Editing an antibody Fv against a Prevotellaceae DUF3887 protein

The target, a DUF3887 domain-containing protein from Prevotellaceae (possibly one domain of it): MIELKHKKYIIGIVLFSALFMGCGQDHQARSLIKDFVKSDMSIEDFDILQWSDIQSAHFVSDSIIQVMRQRAVECRQVKPSTKYHQRTDDLKFIHVKYVTHKDTVKQTFYLDDAMTGIVSFKTD

The starting Fv: VH: EVQLVESGGGLIQPGGSLRLSCAASGLTLSKYTVSWVRQAPGKGLEWVSVLPTDGSTSYAGSVKGRFTISRDNSKNTLYLQMNSLRAEDTAVYYCARFDRAYGPDVWGQGTTVTVSS VL: DIQMTQSPSSLSASVGDRVTITCRASQSIGFGLNWYQQKPGKAPKLLIYAVSLLHSGVPSRFSGSGSGTDFTLTISSLQPEDFATYYCQQLDDSTSFTFGPGTKVDIK

Folding the sequences together gives this model.
């Protein structure tokens, strides 16, 4: 009885989440990026000007991901202790434009396929 | 040991259709991003289409709406369906496998498509 | 789409010469840039990936460099087997993968 009730709730939650996946994934991806900019990039105050749609990356090589991660440290864009989500075979990406201290910043963020974490980013 | 072999090229009239095949051996195509690239006579390389592992296809603007990339995993074969062919589609067509670390590092020998009015 | 150009369109050089080929992107790109060699009647062969990294089996006389919009392939001492056409390709735009128009290298 208890096990069946929990399974019904889990099934219902999964079906409901699937129906709103597109809207939820936009919000989730944008939240992950804002948290990353604030925490890992140490940018406390910034205003979002524009988001792109979330898109599927057709190819991003492992070498390019490693170079993006290394470049971010070399250019002092992130803390050296920054941890990235492990890449999946397929990636999603989103462009963001924001303002900090009168500087306009354009960046592309790459996320795992499920959009649960930041894999890498580059400044455009 | 790793090979891609294109086939299905030939002479076709404008407006016609042709399906190209790319048979793979020594690798499992479904594990890689795969692509078609073409080269018109005496011209450079032109990217045509890409099929990532998640199936989200993309096309160059010059072929979008006319060409369809697909894969049959049971035959380990990539396809390019070409409809409404034009003289400017005349080219050698290559298939390529994207290595996860390097990008397109395995290429077929190509198959020739000639569209003659 | 990001457009790629190459300079020169062709060149002639002697064995032992240093050859430099330039590739330019229509907008700043990161590190997704490859170089290919293509000999007549053959498929392209990957030489360099990620701007400067040599693919397996590529002789050390080949090198790549650049950033932003400007990228260079250098052959430090041209050999007879280096007669070919060389292409750059951007893989930085995650939805398209445009090639440069090519640079033909003829051996004198």
């Amino acid at each position: 009885m208890i096990e069946l009730k929990h399974k019904k709730y889990i099934i219902g939650i999964v079906l409901f989440s699937a129906l709103f996946m597109g809207c939820g994934q936009d919000h989730q991806a944008r939240s992950l990026i804002k948290d990353f900019v604030k925490s890992d990039m140490s940018i406390e105050d910034f205003d979002i000007l524009q988001w792109s749609d979330i898109q599927s990356a057709h190819f991003v090589s492992d070498s390019i991901i490693q170079v993006m991660r290394q470049r971010a440290v070399e250019c002092r864009q992130v803390k050296p202790s920054t941890k990235y989500h492990q890449r999946t075979d397929d990636l999603k990406f989103i462009h963001v434009k924001y303002v900090t201290h009168k500087d306009t910043v354009k960046q592309t963020f790459y996320l795992d396929d499920a959009m649960t974490g930041i894999v890498s980013f580059k400044t455009d | 040991e790793v090979q891609l072999v294109e086939s299905g090229g030939g002479l076709i009239q404008p407006g016609g259709s042709l399906r190209l095949s790319c048979a793979a051996s020594g690798l499992t195509l479904s594990k890689y991003t795969v692509s078609w690239v073409r080269q018109a006579p005496g011209k450079g390389l032109e990217w045509v289409s890409v099929l990532p592992t998640d199936g989200s296809t993309s096309y160059a603007g010059s072929v979008k709406g006319r060409f369809t990339i697909s894969r049959d995993n049971s035959k380990n074969t990539l396809y390019l369906q070409m409809n409404s062919l034009r003289a400017e589609d005349t080219a050698v067509y290559y298939c390529a496998r994207f290595d996860r670390a390097y990008g397109p590092d395995v290429w077929g020998q190509g198959t020739t498509v000639t569209v003659s009015s | 789409d990001i457009q790629m150009t190459q300079s020169p369109s062709s060149l002639s050089a002697s064995v032992g010469d240093r050859v430099t080929i330039t590739c330019r992107a229509s907008q700043s790109i990161g590190f997704g840039l490859n170089w290919y060699q293509q000999k007549p009647g053959k498929a392209p062969k990957l030489l360099i990936y990620a701007v400067s990294l040599l693919h397996s089996g590529v002789p050390s006389r080949f090198s790549g460099s650049g950033s932003g919009t400007d990228f260079t392939l250098t052959i430090s001492s041209l050999q007879p087997e280096d007669f070919a056409t060389y292409y750059c390709q951007q893989l930085d735009d995650s939805t398209s993968f445009t090639f440069g128009p090519g640079t033909k290298v003829d051996i004198k």

The site centres on a target loop carrying His58 and Phe59, which leads into a helix running from Asp62 to Arg71. Nearby are a second loop, with Arg87 and Asp89, and strands bearing Phe93, Tyr110 and Lys122. Numbering is sequential along each chain, not by an antibody scheme. Every structure and binding effect here is computed, and however plausible, none has been measured. Each design is built on and compared with the best so far, called the template, which is initially the starting Fv.

Design 1. Heavy G103V adds a side chain to a CDR-H3 glycine that only grazes target Phe59. Predicted binding is much weaker, with no reliable pose to inspect. A branched side chain may not fit here, or the loop may need glycine's backbone freedom.

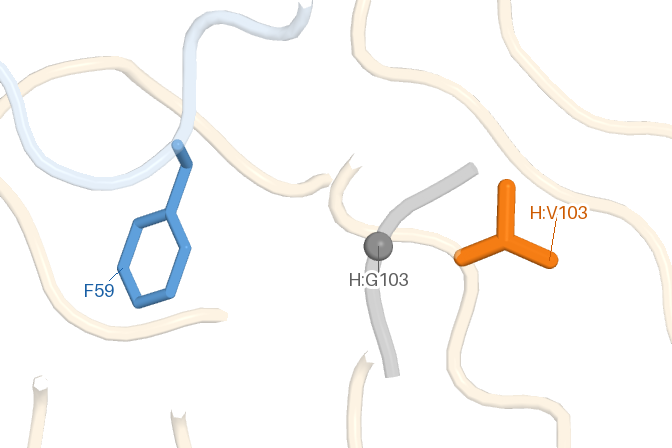
Heavy G103V beside target Phe59, with the old residue in gray, the new in orange and the target in blue. Here and below, any dashes link polar atoms that lie close in one sampled model; the text follows the consensus of the predictions, so the two can differ.

Design 2. Heavy R100W comes with light F31Y. Heavy Arg100 forms salt bridges with target Asp62 and Asp89 and a backbone hydrogen bond with Asp62, while light Phe31 lies against target Val67 and Arg71. The result is a large predicted loss, and the complex cannot be placed with confidence. Tryptophan cannot make those salt bridges, a plausible cause, though the edits are not separated.

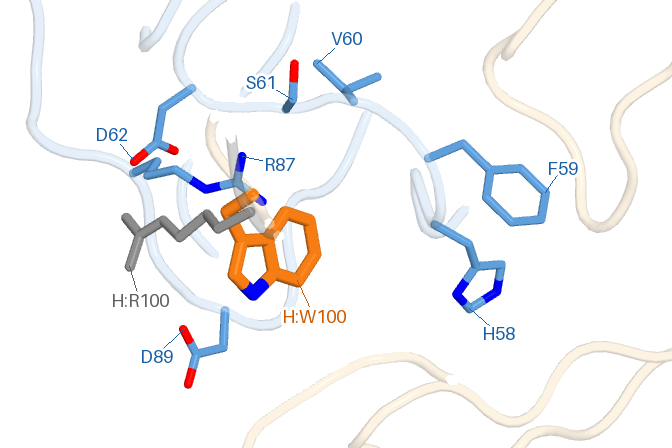
Heavy R100W with the target's His58 to Asp62 stretch, Arg87 and Asp89.

Design 3. Light L91V and S94Y both alter CDR-L3. Leu91 rests on target Phe59. Ser94 touches target Ala57 and Phe93 and hydrogen-bonds to Tyr110 and the His58 backbone. Predicted binding is weaker and the pose uncertain. Valine may fall short of Phe59, or tyrosine may crowd a space suited to serine.

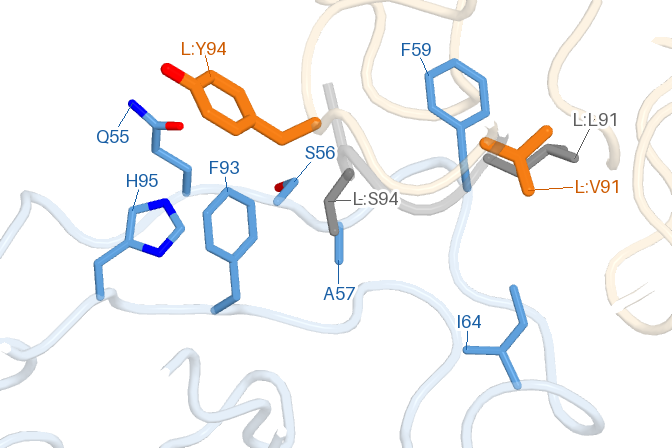
Light S94Y and L91V near target Ala57, Phe59, Ile64 and Phe93.

Design 4. Heavy F98Y adds a hydroxyl to a ring that contacts target Phe59, and light D92L replaces an aspartate that holds target Lys122 by a salt bridge and a backbone hydrogen bond. A large predicted loss follows, without a dependable pose. Losing the charge pair could be responsible, as could forcing a polar group into a nonpolar contact.

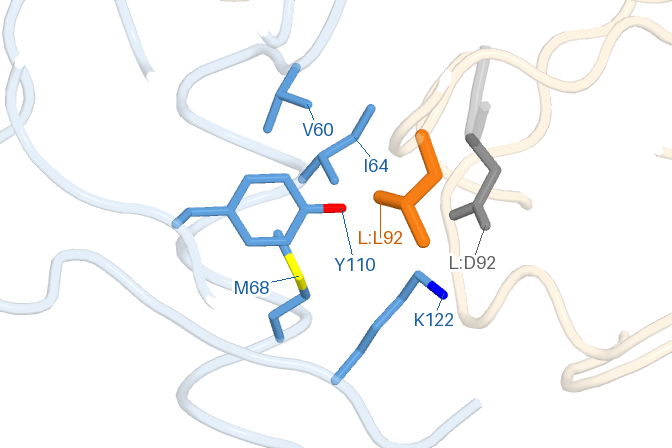
Light D92L near target Met68, Tyr110 and Lys122.

Design 5. Light F31I removes the ring lying on target Val67 and Arg71, and light S94Y again replaces the serine bonded to target His58 and Tyr110. Predicted binding is much weaker, and no trustworthy pose emerges. Both designs with light Tyr94 lose ground, which makes it a suspect, but isoleucine may also cover the helix less well than a flat ring.

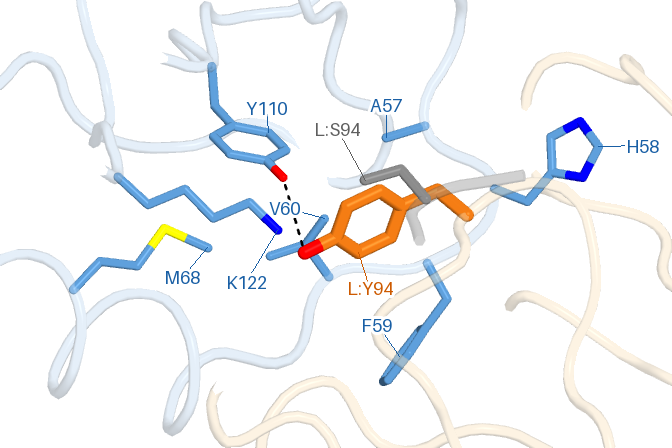
Light S94Y among target Ala57, His58, Phe59 and Tyr110.

Design 6. Heavy T33R changes a threonine that touches target Phe59 and hydrogen-bonds to the His58 backbone. Light D92E lengthens the acid paired with target Lys122. Together they give a predicted loss and an unresolved pose. Glutamate keeps the charge, so bulk at heavy 33 or altered salt-bridge geometry may be the trouble.

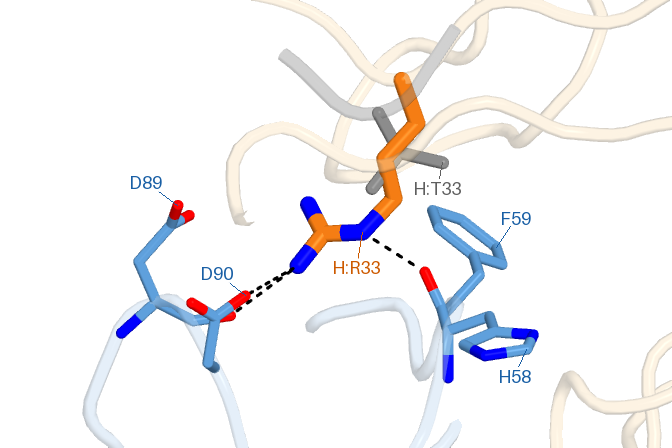
Heavy T33R near target His58, Phe59, Asp89 and Asp90.

Design 7. Light Y49N shrinks a framework residue resting on target Ser63, while light D92Y swaps the partner of target Lys122 for an aromatic ring. Predicted binding is far weaker, and the model settles on no clear pose. Giving up a helix contact and a salt bridge at once may be too costly. The starting Fv remains the template.

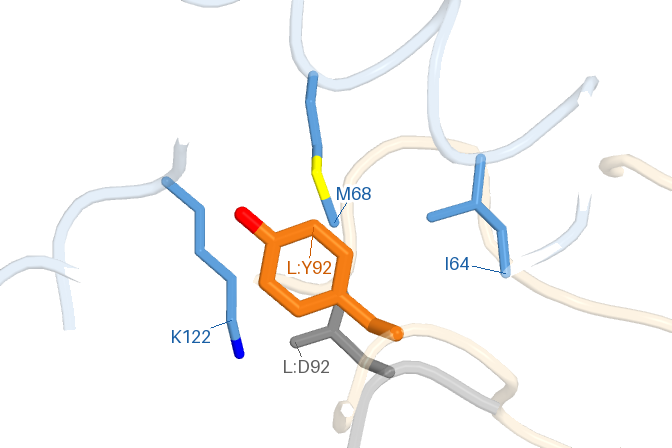
Light D92Y near target Ile64, Met68 and Lys122.

Design 8. Heavy Y102T trims a CDR-H3 tyrosine that just brushes target Ser61. This is a predicted gain, and it becomes the template. Threonine brushes Ser61 just as lightly, so the contacts offer no explanation. Perhaps the smaller residue lets the loop settle more easily.

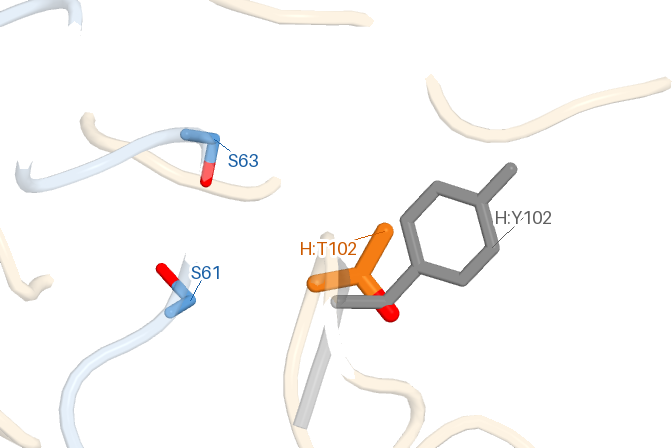
Heavy Y102T beside target Ser61 and Ser63.

Design 9. Heavy T33D and D54L are combined with light G32P and L91Y. Heavy Thr33 and light Leu91 both touch target Phe59, heavy Asp54 sits near the like-charged target Asp90, and light Gly32 skims target Ile64. Predicted binding is much weaker, with no credible pose. Any relief of the repulsion may be outweighed by charge and bulk around Phe59, or by proline stiffening CDR-L1.

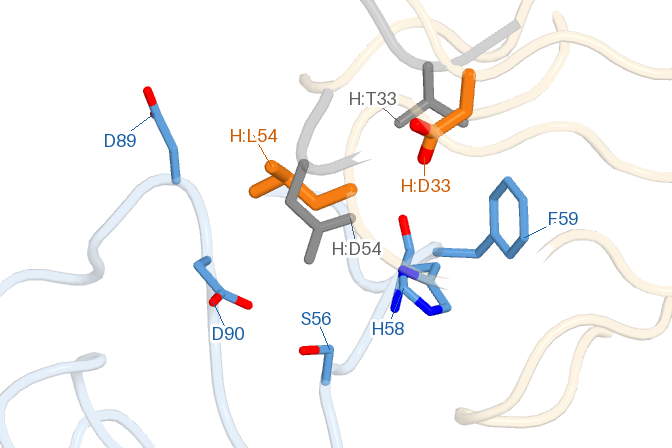
Heavy D54L and T33D near target His58, Phe59, Asp89 and Asp90.

Design 10. The edits are heavy T53Y, S56L, R100S and G103L. Thr53 hydrogen-bonds to target Asp90, Ser56 has a backbone hydrogen bond with target His58, Arg100 engages target Asp62 and Asp89, and Gly103 lies at the edge of target Phe59. The predicted loss is large and the pose undetermined. Removing the arginine and filling the glycine position both echo earlier losses, so either could account for it.

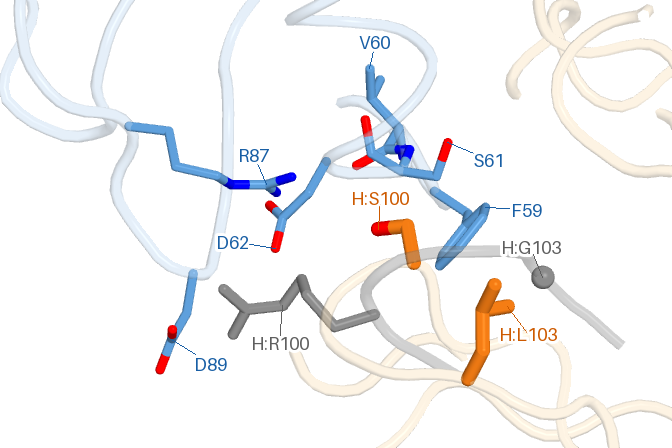
Heavy R100S and G103L, laid onto the template's pose, with target Phe59, Asp62, Arg87 and Asp89.

Design 11. Heavy S56Y and A101S join light F31Y and Y49R. Heavy Ser56 is bonded to target His58, heavy Ala101 and light Tyr49 meet target Ser63, and light Phe31 covers target Val67 and Arg71. Predicted binding is much stronger, and all four edits enter the template. Heavy Tyr56 now leans on His58, and light Tyr31 extends its contacts to target Met68. Ser63 gains a backbone-to-backbone hydrogen bond from heavy Ser101, a hydrogen bond from light Arg49 and a contact with light Ala50. In CDR-H2, Asp54 picks up His58, Val50 lets go of it, and the contacts with target Asp90 disappear. A fuller grip on the helix probably helps, though no single edit can be credited. The presence of F31Y here points to R100W as the likelier problem in design 2.

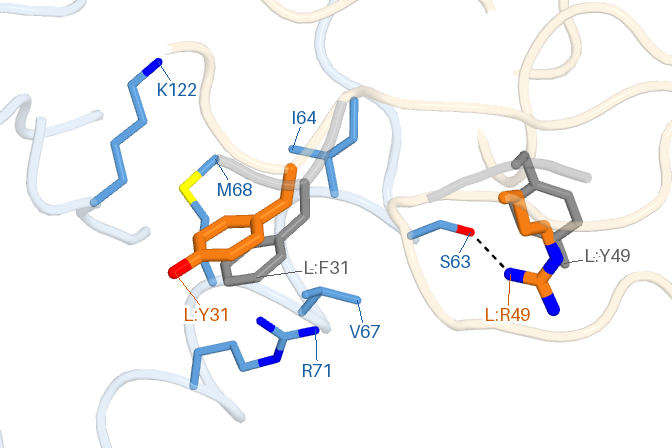
Light F31Y and Y49R along target Ser63, Val67, Met68 and Arg71.

Design 12. Heavy P52V replaces a CDR-H2 proline resting against target His58. Predicted binding is essentially unchanged, so the template stays. Valine touches both His58 and Phe59, but heavy Asp54 loses its hydrogen bond and packing with His58, and the effects may cancel.

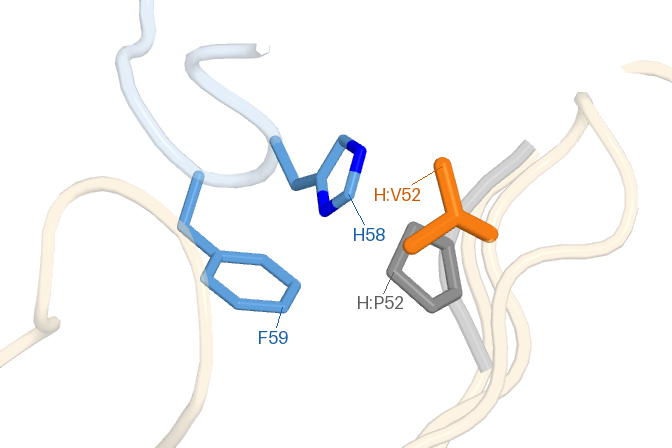
Heavy P52V beside target His58 and Phe59.

Design 13. Heavy T33L and R100D come with light G32W and L91S. Heavy Thr33 contacts target Phe59 and heavy Arg100 pairs with target Asp89, while light Gly32 and Leu91 make only glancing contact with target Ile64 and Phe59, respectively. The outcome is a large predicted loss, with no pose firm enough to read. An aspartate at heavy 100 would face two target acids, an obvious suspect, and tryptophan may not fit where glycine sat.

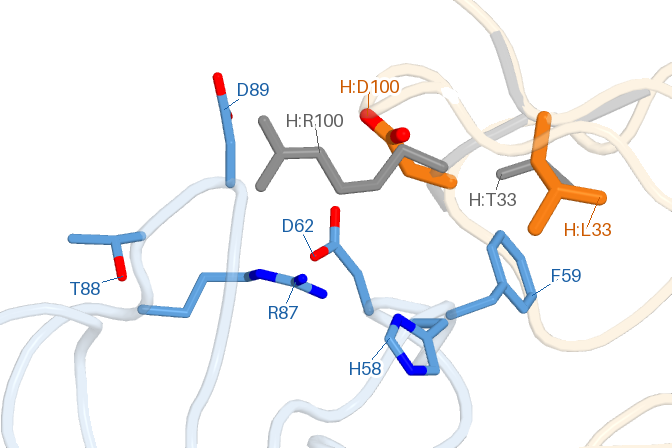
Heavy R100D and T33L, laid onto the template's pose, with target Phe59, Asp62, Arg87 and Asp89.

Design 14. Heavy P52V, at the proline on target His58, is paired with light F97W, at a ring on target Phe59. Predicted binding is stronger, and both edits are carried forward. Heavy Val52 again reaches His58 and Phe59, light Trp97 keeps the Phe59 contact, and heavy Asp54 stops packing against His58. Since P52V alone is neutral, the gain probably comes from the larger indole enclosing Phe59 better, possibly with the valine's help.

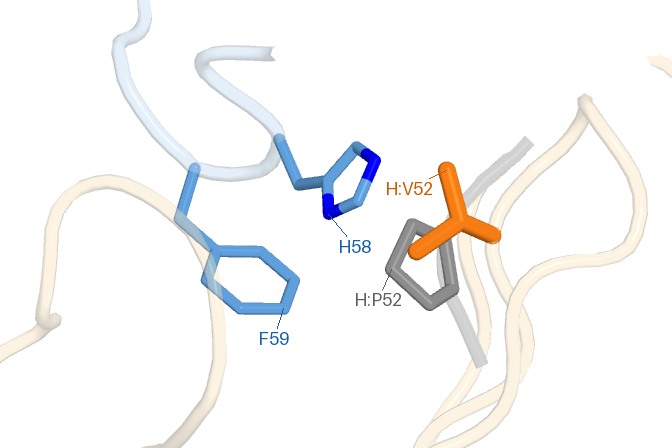
Heavy P52V with target His58 and Phe59.

Design 15. Heavy F98M is combined with light S52Y, D92L and D93S. Heavy Phe98 touches target Phe59 and Ser61, and light Ser52 is at the fringe of target Val67 and Arg71. In this template light Asp92 no longer pairs with target Lys122 and only grazes Phe59. Light Asp93 hydrogen-bonds to the backbone of target His58 and Phe59 and to Tyr110, and it contacts Val60 and Phe93. This is a predicted loss, so the template stands. Light Tyr52 gains packing on the helix and light Leu92 on Lys122, but heavy Met98 gives up Ser61, light Arg49 loses packing on Ser63, and light Ser93 retains only a faint touch on Phe59. Losing the Asp93 network is the likeliest cost, though it is not tested alone.

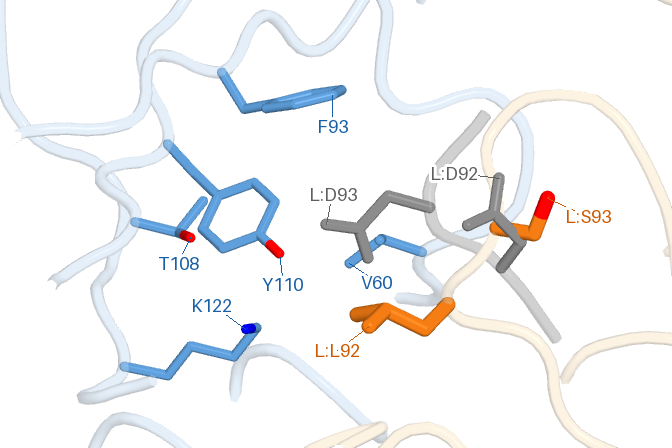
Light D93S and D92L near target Val60, Phe93, Tyr110 and Lys122.

The best overall is design 14, with heavy P52V, S56Y, A101S and Y102T and light F31Y, Y49R and F97W. Its modelled interface is confident, and its predicted binding is much stronger than that of the starting Fv.

Its sequence: VH: EVQLVESGGGLIQPGGSLRLSCAASGLTLSKYTVSWVRQAPGKGLEWVSVLVTDGYTSYAGSVKGRFTISRDNSKNTLYLQMNSLRAEDTAVYYCARFDRSTGPDVWGQGTTVTVSS VL: DIQMTQSPSSLSASVGDRVTITCRASQSIGYGLNWYQQKPGKAPKLLIRAVSLLHSGVPSRFSGSGSGTDFTLTISSLQPEDFATYYCQQLDDSTSWTFGPGTKVDIK

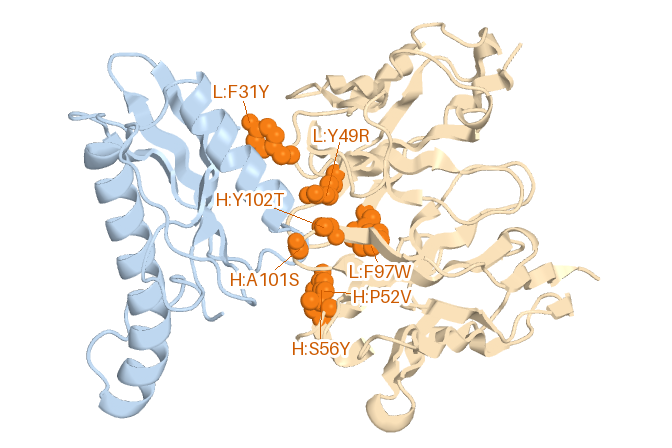
The final complex, with the target in pale blue, the binder in pale orange and side chains that differ from the start as orange spheres.

The predictions favor a largely nonpolar pocket around target Phe59, built from heavy Thr33, Val50, Val52 and Phe98 and light Leu91 and Trp97, with heavy Tyr56 against target His58. On the target helix, they favor hydrogen-bonding partners for Ser63 (heavy Ser101 and light Arg49) and an aromatic ring at light 31 across Val67, Met68 and Arg71. Heavy 100 appears to need a long, positive side chain for target Asp62 and Asp89. Light Asp93 and Ser94 supply short polar residues that bond to the target loop's backbone, and threonine is preferred to tyrosine at heavy 102.

The clearest thing to avoid is valine in place of heavy Gly103. Replacing heavy Arg100 or Thr33, changing light Leu91, Asp92 or Asp93, and adding bulk at light 32 or 94 also accompany predicted losses, but always alongside other edits, so those warnings are less certain.